Designing a minibinder for a Loigolactobacillus oxidoreductase

This site asks a binder to cover hydrophobic side chains and pair with an exposed strand edge while accommodating the charged groups around them. The target is an NADPH quinone reductase-like Zn-dependent oxidoreductase from Loigolactobacillus, possibly just one domain of it.

Target sequence: MQSFGFNHFGDATVFETIEQPTPTLSPIRVLLDVAGFALNPYDAALRRGEHAVDRPLAFPIVPGTDVIGTIRAVGEQVTDYEVGDLVVGHSNLGAYAEQVALSHNKIAKVPKCQLTHR

The starting binder has 93 residues, with four helices and a strand at the interface: LSWPERVHEDLIRKLIESGDIDEDDVETLRNLRNLLRLIAEVRRSGGSGSGSSSGMRERIVREMRETFRAMDEAESEEEEYRKTRLVLLPPPQ

Structure prediction before any mutation:
């Protein structure tokens, strides 16, 4: 699956497409087909290397914390969401991608009528 | 409350209850609210995906580079947050 990120810190030119495997689904997580993500100042600081001191990070780094997407799969312990639900979430990293997995405790439902109606 | 605000409240409550955000983390709360407002605006406009996937990836990378360049040039934290942008992906096959 396709993602966007960088293989080294630097200015804005470091962003490139990065191919990655589909995220691993665990019992408490959901897998999203990403519809959108936000480009935030936190991601700019991460790109510049300003968070490398506090975190063990390995390249390639795929950033992104704010995401909207449709649930493709749920972990076996997830009972509050189902496949096809539209959700917004707060991911640790990885939202700059076609798919992301995150805990069911970090998402909330978006009304589906708002997606298909104007 | 409007539906974007209700969804925002729901997500923030869950994040606080799980211990994943600090109540003092104003940046995270601000970004989440802005994301929901942007999503509501995009849905009202009814955007749709476009042509070749290689052309789409190139456009996304260019938009990312332009946005982050603008953030680097911002003169204040408030100006930097105003550069936040939403990137949309085409629906899956």
């Amino acid at each position: 699956m396709q993602s966007f990120g960088f293989n080294h810190f630097g200015d804005a030119t470091v962003f490139e497409t990065i191919e990655q495997p589909t995220p691993t689904l665990s019992p408490i997580r959901v897998l999203l087909d990403v519809a959108g993500f936000a480009l935030n100042p936190y991601d700019a600081a991460l790109r510049r290397g300003e968070h490398a001191v506090d975190r063990p990070l390995a390249f390639p780094i795929v950033p992104g914390t704010d995401v909207i997407g449709t649930i493709r799969a749920v972990g076996e312990q997830v009972t509050d969401y189902e496949v096809g639900d539209l959700v917004v979430g707060h991911s640790n990293l990885g939202a700059y991608a076609e798919q992301v997995a995150l805990s069911h405790n970090k998402i909330a439902k978006v009304p589906k009528c708002q997606l298909t109606h104007r | 409350l409007s539906w974007p605000e209700r969804v925002h409240e729901d997500l923030i409550r869950k994040l606080i209850e799980s211990g994943d955000i600090d109540e003092d983390d104003v940046e995270t709360l601000r970004n989440l609210r802005n994301l929901l407002r942007l999503i509501a605006e995009v849905r009202r406009s009814g955007g749709s995906g476009s042509g070749s996937s290689s052309g789409m990836r190139e456009r996304i990378v260019r938009e990312m580079r332009e946005t982050f360049r603008a953030m680097d040039e911002a003169e204040s934290e408030e100006e930097e947050y105003r550069k936040t942008r939403l990137v949309l992906l085409p629906p899956p096959q």

The structures and binding effects described here, however plausible, are all computed rather than measured. Each round makes changes to the baseline, the best binder so far.

1. M64K, L86V and L89Q come together. In helix 3, M64 lies against target F4, F15, L39 and Y96; on the strand, L86 touches target G36 and F37, and L89 touches V34 and F37. The substitutions sharply reduce predicted affinity, and the baseline stands. K64 loses target F15 and Y96, V86 shifts to A38, and Q89 keeps its backbone pairing but loses V34. Putting a charge among aromatic rings is plausibly costly, though no change is tested alone.

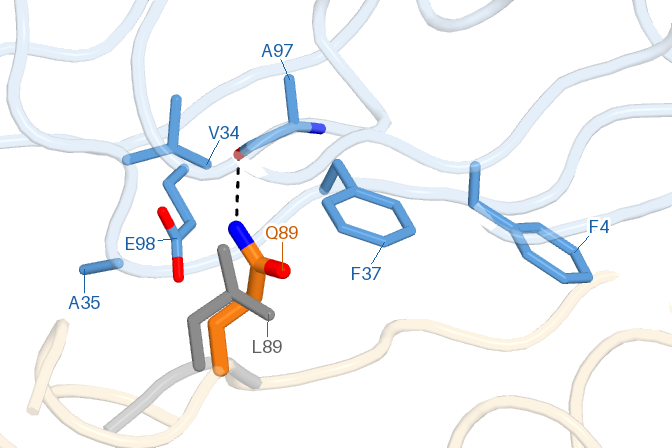
L89Q near target V34, F37 and A97, with the old side chain gray, the new one orange and target residues blue. Here and below, any dashes link polar atoms that lie close in one sampled model; the discussion ignores those that don't recur across predictions.

2. I39L changes a helix 2 residue resting on target I68 and V88. It seems binding-neutral in the model and is not kept. The leucine holds I68 but loses V88, suggesting some latitude in shape here.

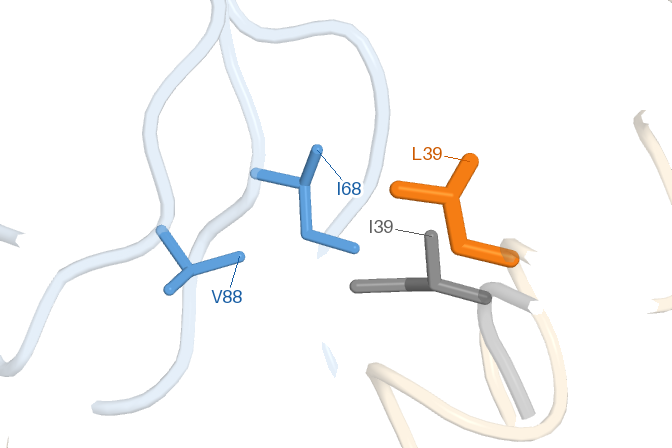
I39L beside target I68 and V88.

3. F68H replaces a helix 3 ring set among target F15, L39, D43, A44 and Y96. Predicted binding is on par with the baseline, which stays. Histidine loses target L39 but hydrogen-bonds to R47 and Y96, so polar bonds may offset lost packing.

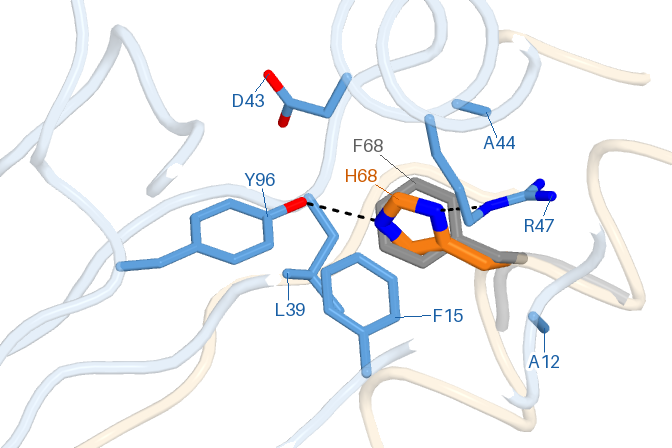
F68H among target F15, L39, R47 and Y96.

4. V42A and R43M alter helix 2, where V42 has no persistent partner and R43 leans on target Q114 and L115. In silico, the pair should raise affinity, and it enters the baseline. A42 remains out of contact, while M43 meets target C113. Elsewhere, binder K14 bonds to the target H104 backbone and binder R57 forms a salt bridge with target E98. Methionine may suit this largely nonpolar patch better, but either change could be responsible.

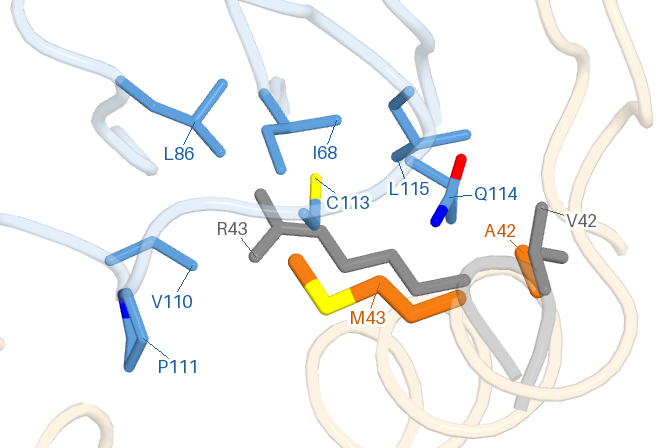
R43M and V42A with target C113, Q114 and L115.

5. L35V, I39L and M64Y are combined. In helix 2, L35 touches target D66 and I39 touches I68, while M64 occupies the aromatic cluster. These substitutions reduce predicted affinity and are dropped. V35 adds target A38, the new leucine retains I68, and Y64 trades target F4 and L39 for R47. Since I39L was neutral alone, suspicion falls on the smaller valine or the loss of methionine's flexible fit.

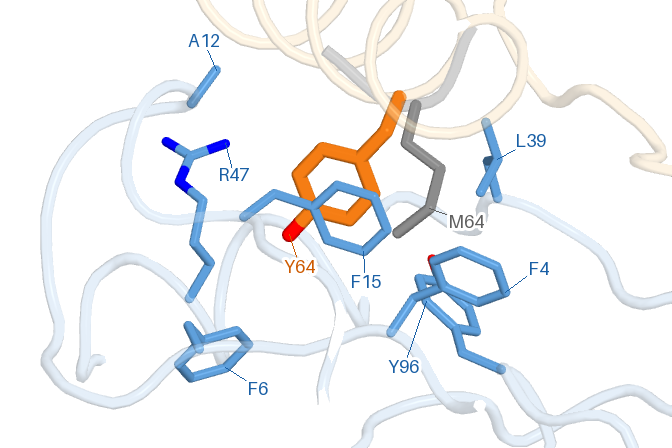
M64Y among target F4, F15, R47 and Y96.

6. L88V changes a strand residue that grazes target A35 and G36, and P92D a loop residue resting on target D33. The pair looks neutral for modelled binding, leaving the baseline unchanged. The valine is just as peripheral and D92 has no lasting contact, so the proline's contact probably matters little.

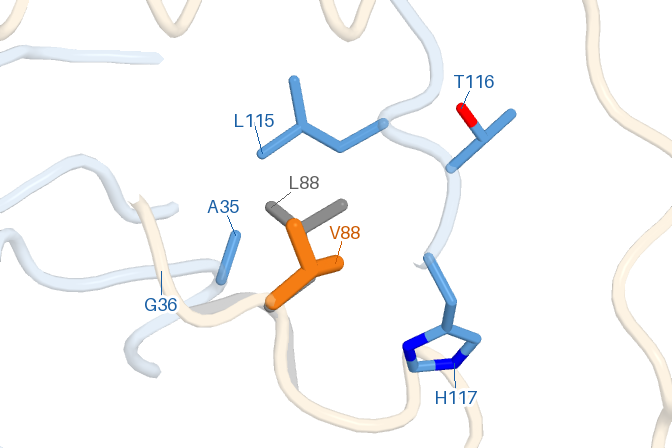
L88V near target A35 and G36.

7. L32Q, G46R and E63Q involve residues with little contact: L32 in helix 2 brushes target D66 and H90, loop residue G46 has no regular partner, and E63 in helix 3 brushes target L39. Predicted binding is worse than that of the baseline, which holds. Q32 loses contact, R46 reaches target L115, and Q63 stays marginal. A polar residue at 32 or a stiffer loop might explain the loss.

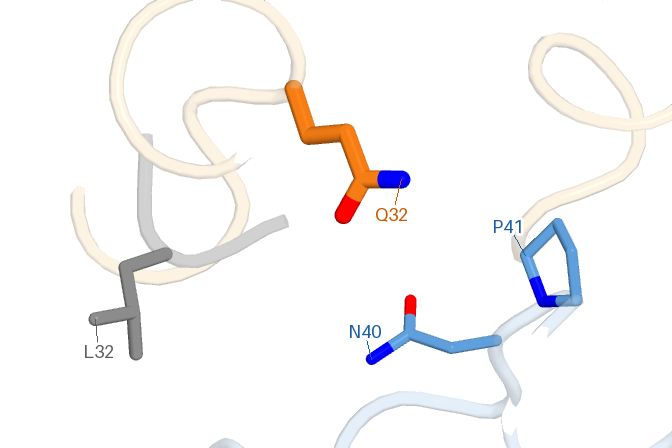
L32Q near target N40 and P41, with the old binder laid onto the new pose.

8. R57H and R65K replace helix 3 arginines. R57 touches target Q2 and F4 and pairs with E98; R65 bonds to the backbone of target T13 and F15. In silico, these should not alter affinity, and neither is kept. H57 retains its packing and hydrogen-bonds to E98, while K65 lies against T13 and F15 without the bonds. Neither arginine appears essential.

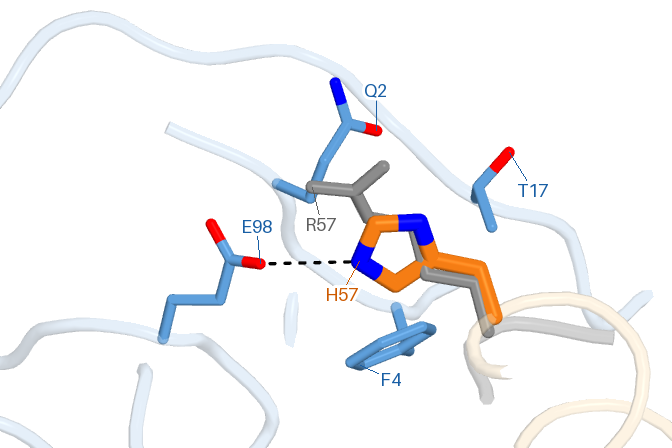
R57H with target Q2, F4 and E98.

9. V7W, T84M and L89M span the binder. V7 in helix 1 touches target V110, loop residue T84 skims target L39 to P41, and L89 contacts target V34, F37 and E98. The substitutions lower computed affinity and are discarded. W7 adds target P111, M84 settles on N40 and P41, and M89 gains packing with F4 and A35. However, binder L11 loses target G89 and binder K14 loses H104 and N105, so the added bulk may unsettle helix 1.

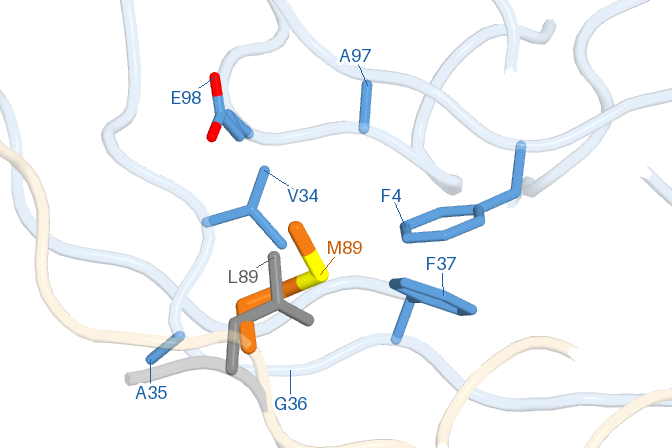
L89M among target F4, V34, F37 and E98.

10. E80G removes a helix 4 side chain lying on target P41. It seems binding-neutral by prediction, so glutamate stays. Glycine hardly reaches P41, suggesting that this contact contributes little.

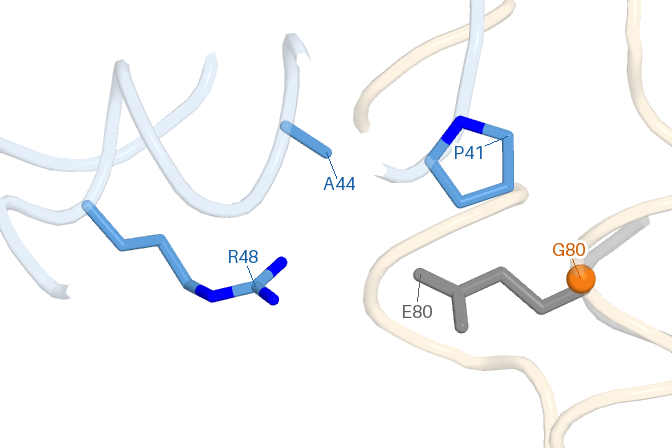
E80G near target P41, A44 and R48.

11. L15Y, L32F and R69T come next. L15 in helix 1 rests on target H90 and K106, L32 brushes D66 and H90, and R69 in helix 3 grazes target A12. Modelled binding is weaker than the baseline's, and none is retained. Y15 adds hydrogen bonds to the H90 and K106 backbones, F32 presses on H90, and T69 remains peripheral. Binder L11 and K14 lose the same contacts as in round 9, perhaps because the new rings crowd helix 1.

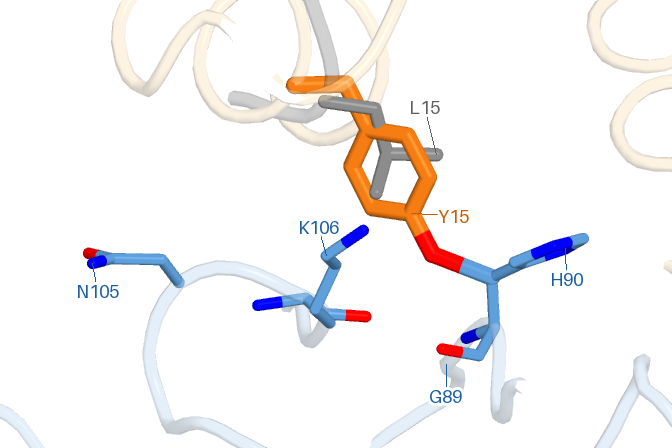
L15Y beside target H90 and K106.

12. R57H returns with E63S, at positions touching target Q2, F4 and E98 and skimming target L39, respectively. Computed affinity is about the same, so the baseline stands. H57 again hydrogen-bonds to E98, and S63 gives up an apparently dispensable contact.

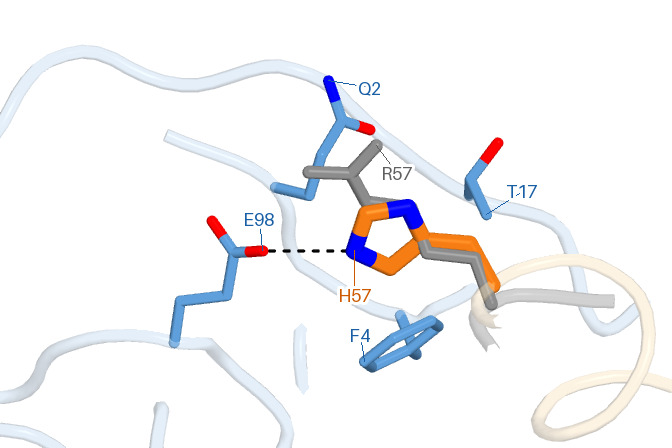
R57H near target Q2, F4, T17 and E98.

13. L32I alone reshapes the leucine that brushes target D66 and H90. The substitution enhances predicted affinity and joins the baseline. Isoleucine touches the same residues just as lightly, so the contacts do not explain the gain.

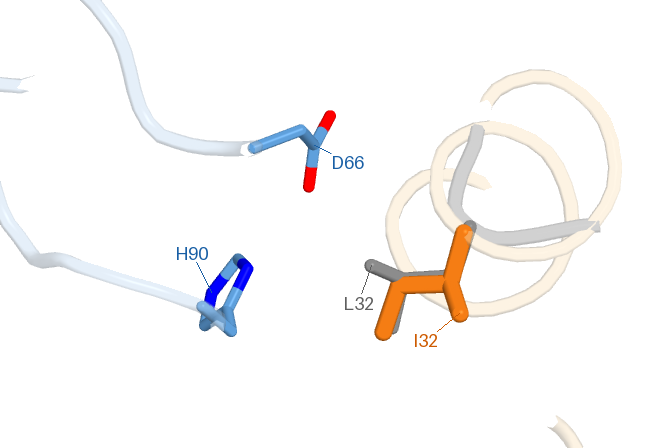
L32I with target D66 and H90.

14. T67V swaps a hydroxyl for a methyl where helix 3 meets target L39. The change seems neutral in the model and is not kept. Valine makes the same contact, so shape probably matters more than polarity here.

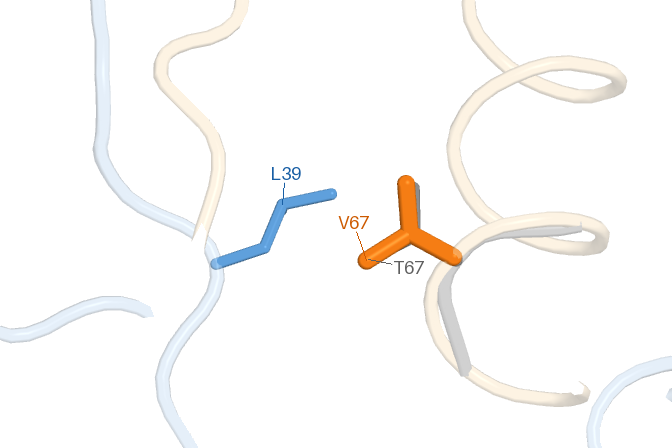
T67V beside target L39.

15. L35D, R57K and L88M are combined. L35 now touches target D66 and V88, R57 engages Q2, F4 and E98, and L88 skims A35, G36 and L115. Predicted binding falls below that of the baseline, which stays. D35 hydrogen-bonds to target N40 but sits close to D66, K57 loses F4 and the salt bridge, and M88 rests on A35. Repulsion between the aspartates is a likely contributor, though it is not isolated.

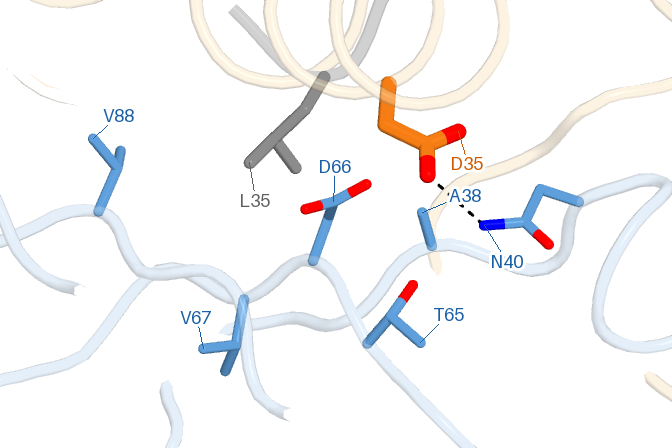
L35D near target N40, D66 and V88.

16. D10E, L35F and E80R touch three helices. D10 in helix 1 grazes target A108, L35 lies on D66 and V88, and E80 on P41. In silico, the set should raise affinity, and it becomes the baseline. E10 settles against target A108, R80 keeps P41, and F35 spreads across F37, A38, D66, V67 and I68. Binder loop residues G47 and G51 also gain backbone hydrogen bonds to target T116 and H117. The ring's broader packing is an attractive explanation, but the three changes share the result.

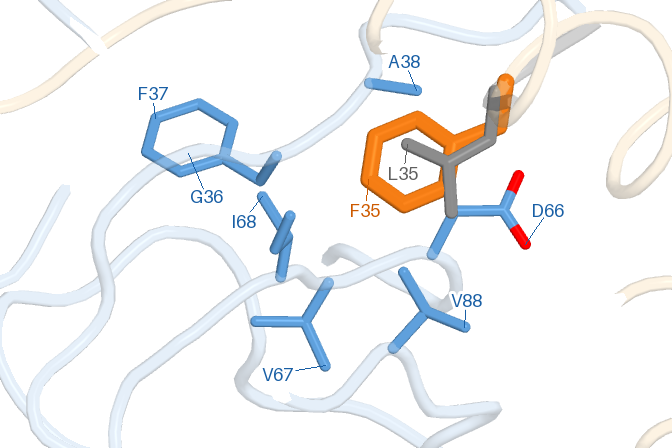
L35F among target F37, A38, D66, V67 and I68.

17. I32Y and V87Y introduce tyrosines. I32 lightly touches target D66 and H90, while strand residue V87 pairs with the target F37 backbone and covers F37 and L39. The substitutions greatly reduce predicted affinity and are dropped. Y32 bonds to the backbone of target T65, G89 and H90, and Y87 keeps the valine's contacts. Yet binder K14, M43 and G47 lose their links to target H104, C113 and T116, respectively, suggesting that one or both rings displace the binder.

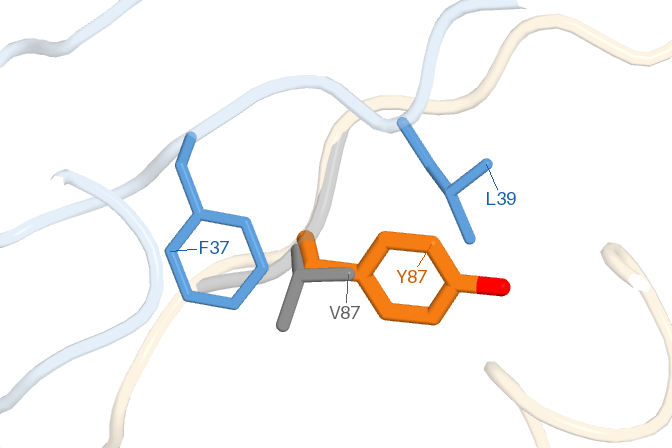
V87Y beside target F37 and L39.

The best design is the baseline from round 16, carrying D10E, L32I, L35F, V42A, R43M and E80R. It is predicted to bind far better than the starting design, with a confidently modelled interface.

Final sequence: LSWPERVHEELIRKLIESGDIDEDDVETLRNIRNFLRLIAEAMRSGGSGSGSSSGMRERIVREMRETFRAMDEAESEEERYRKTRLVLLPPPQ

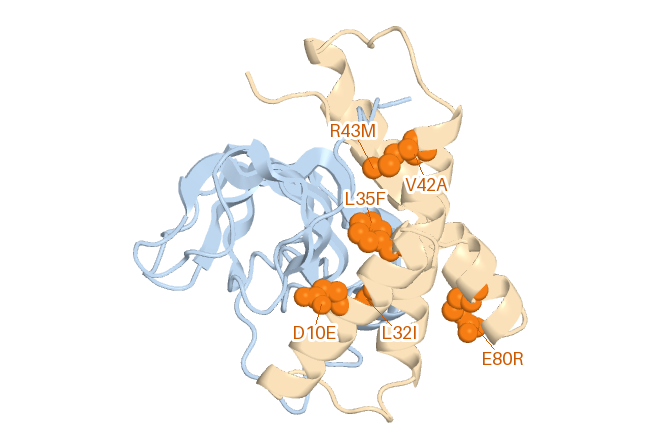
The final complex, with the target pale blue, the binder pale orange and side chains that differ from the start as orange spheres.

The predictions favor a binder whose strand pairs R85, V87 and L89 with the backbone of target L39, F37 and A35, flanked by hydrophobic packing. On one side, the binder does best with flexible methionine at 64 and a ring at 68 against the cluster around target F15 and Y96. On the other, they favor isoleucine at 32 and, on evidence from combined changes, phenylalanine at 35 and methionine at 43. Binder L11, K14 and L15 hold the region around target K106, and salt bridges join binder D20 to target K106 and binder D72 to target R47 and R48.

Binder positions 63, 67, 80, 88 and 92 appear tolerant. The combined changes argue against lysine or tyrosine at 64, an acid at 35, and polar or aromatic residues at 32. They also discourage adding bulk that gains local contacts at the expense of those made by helix 1.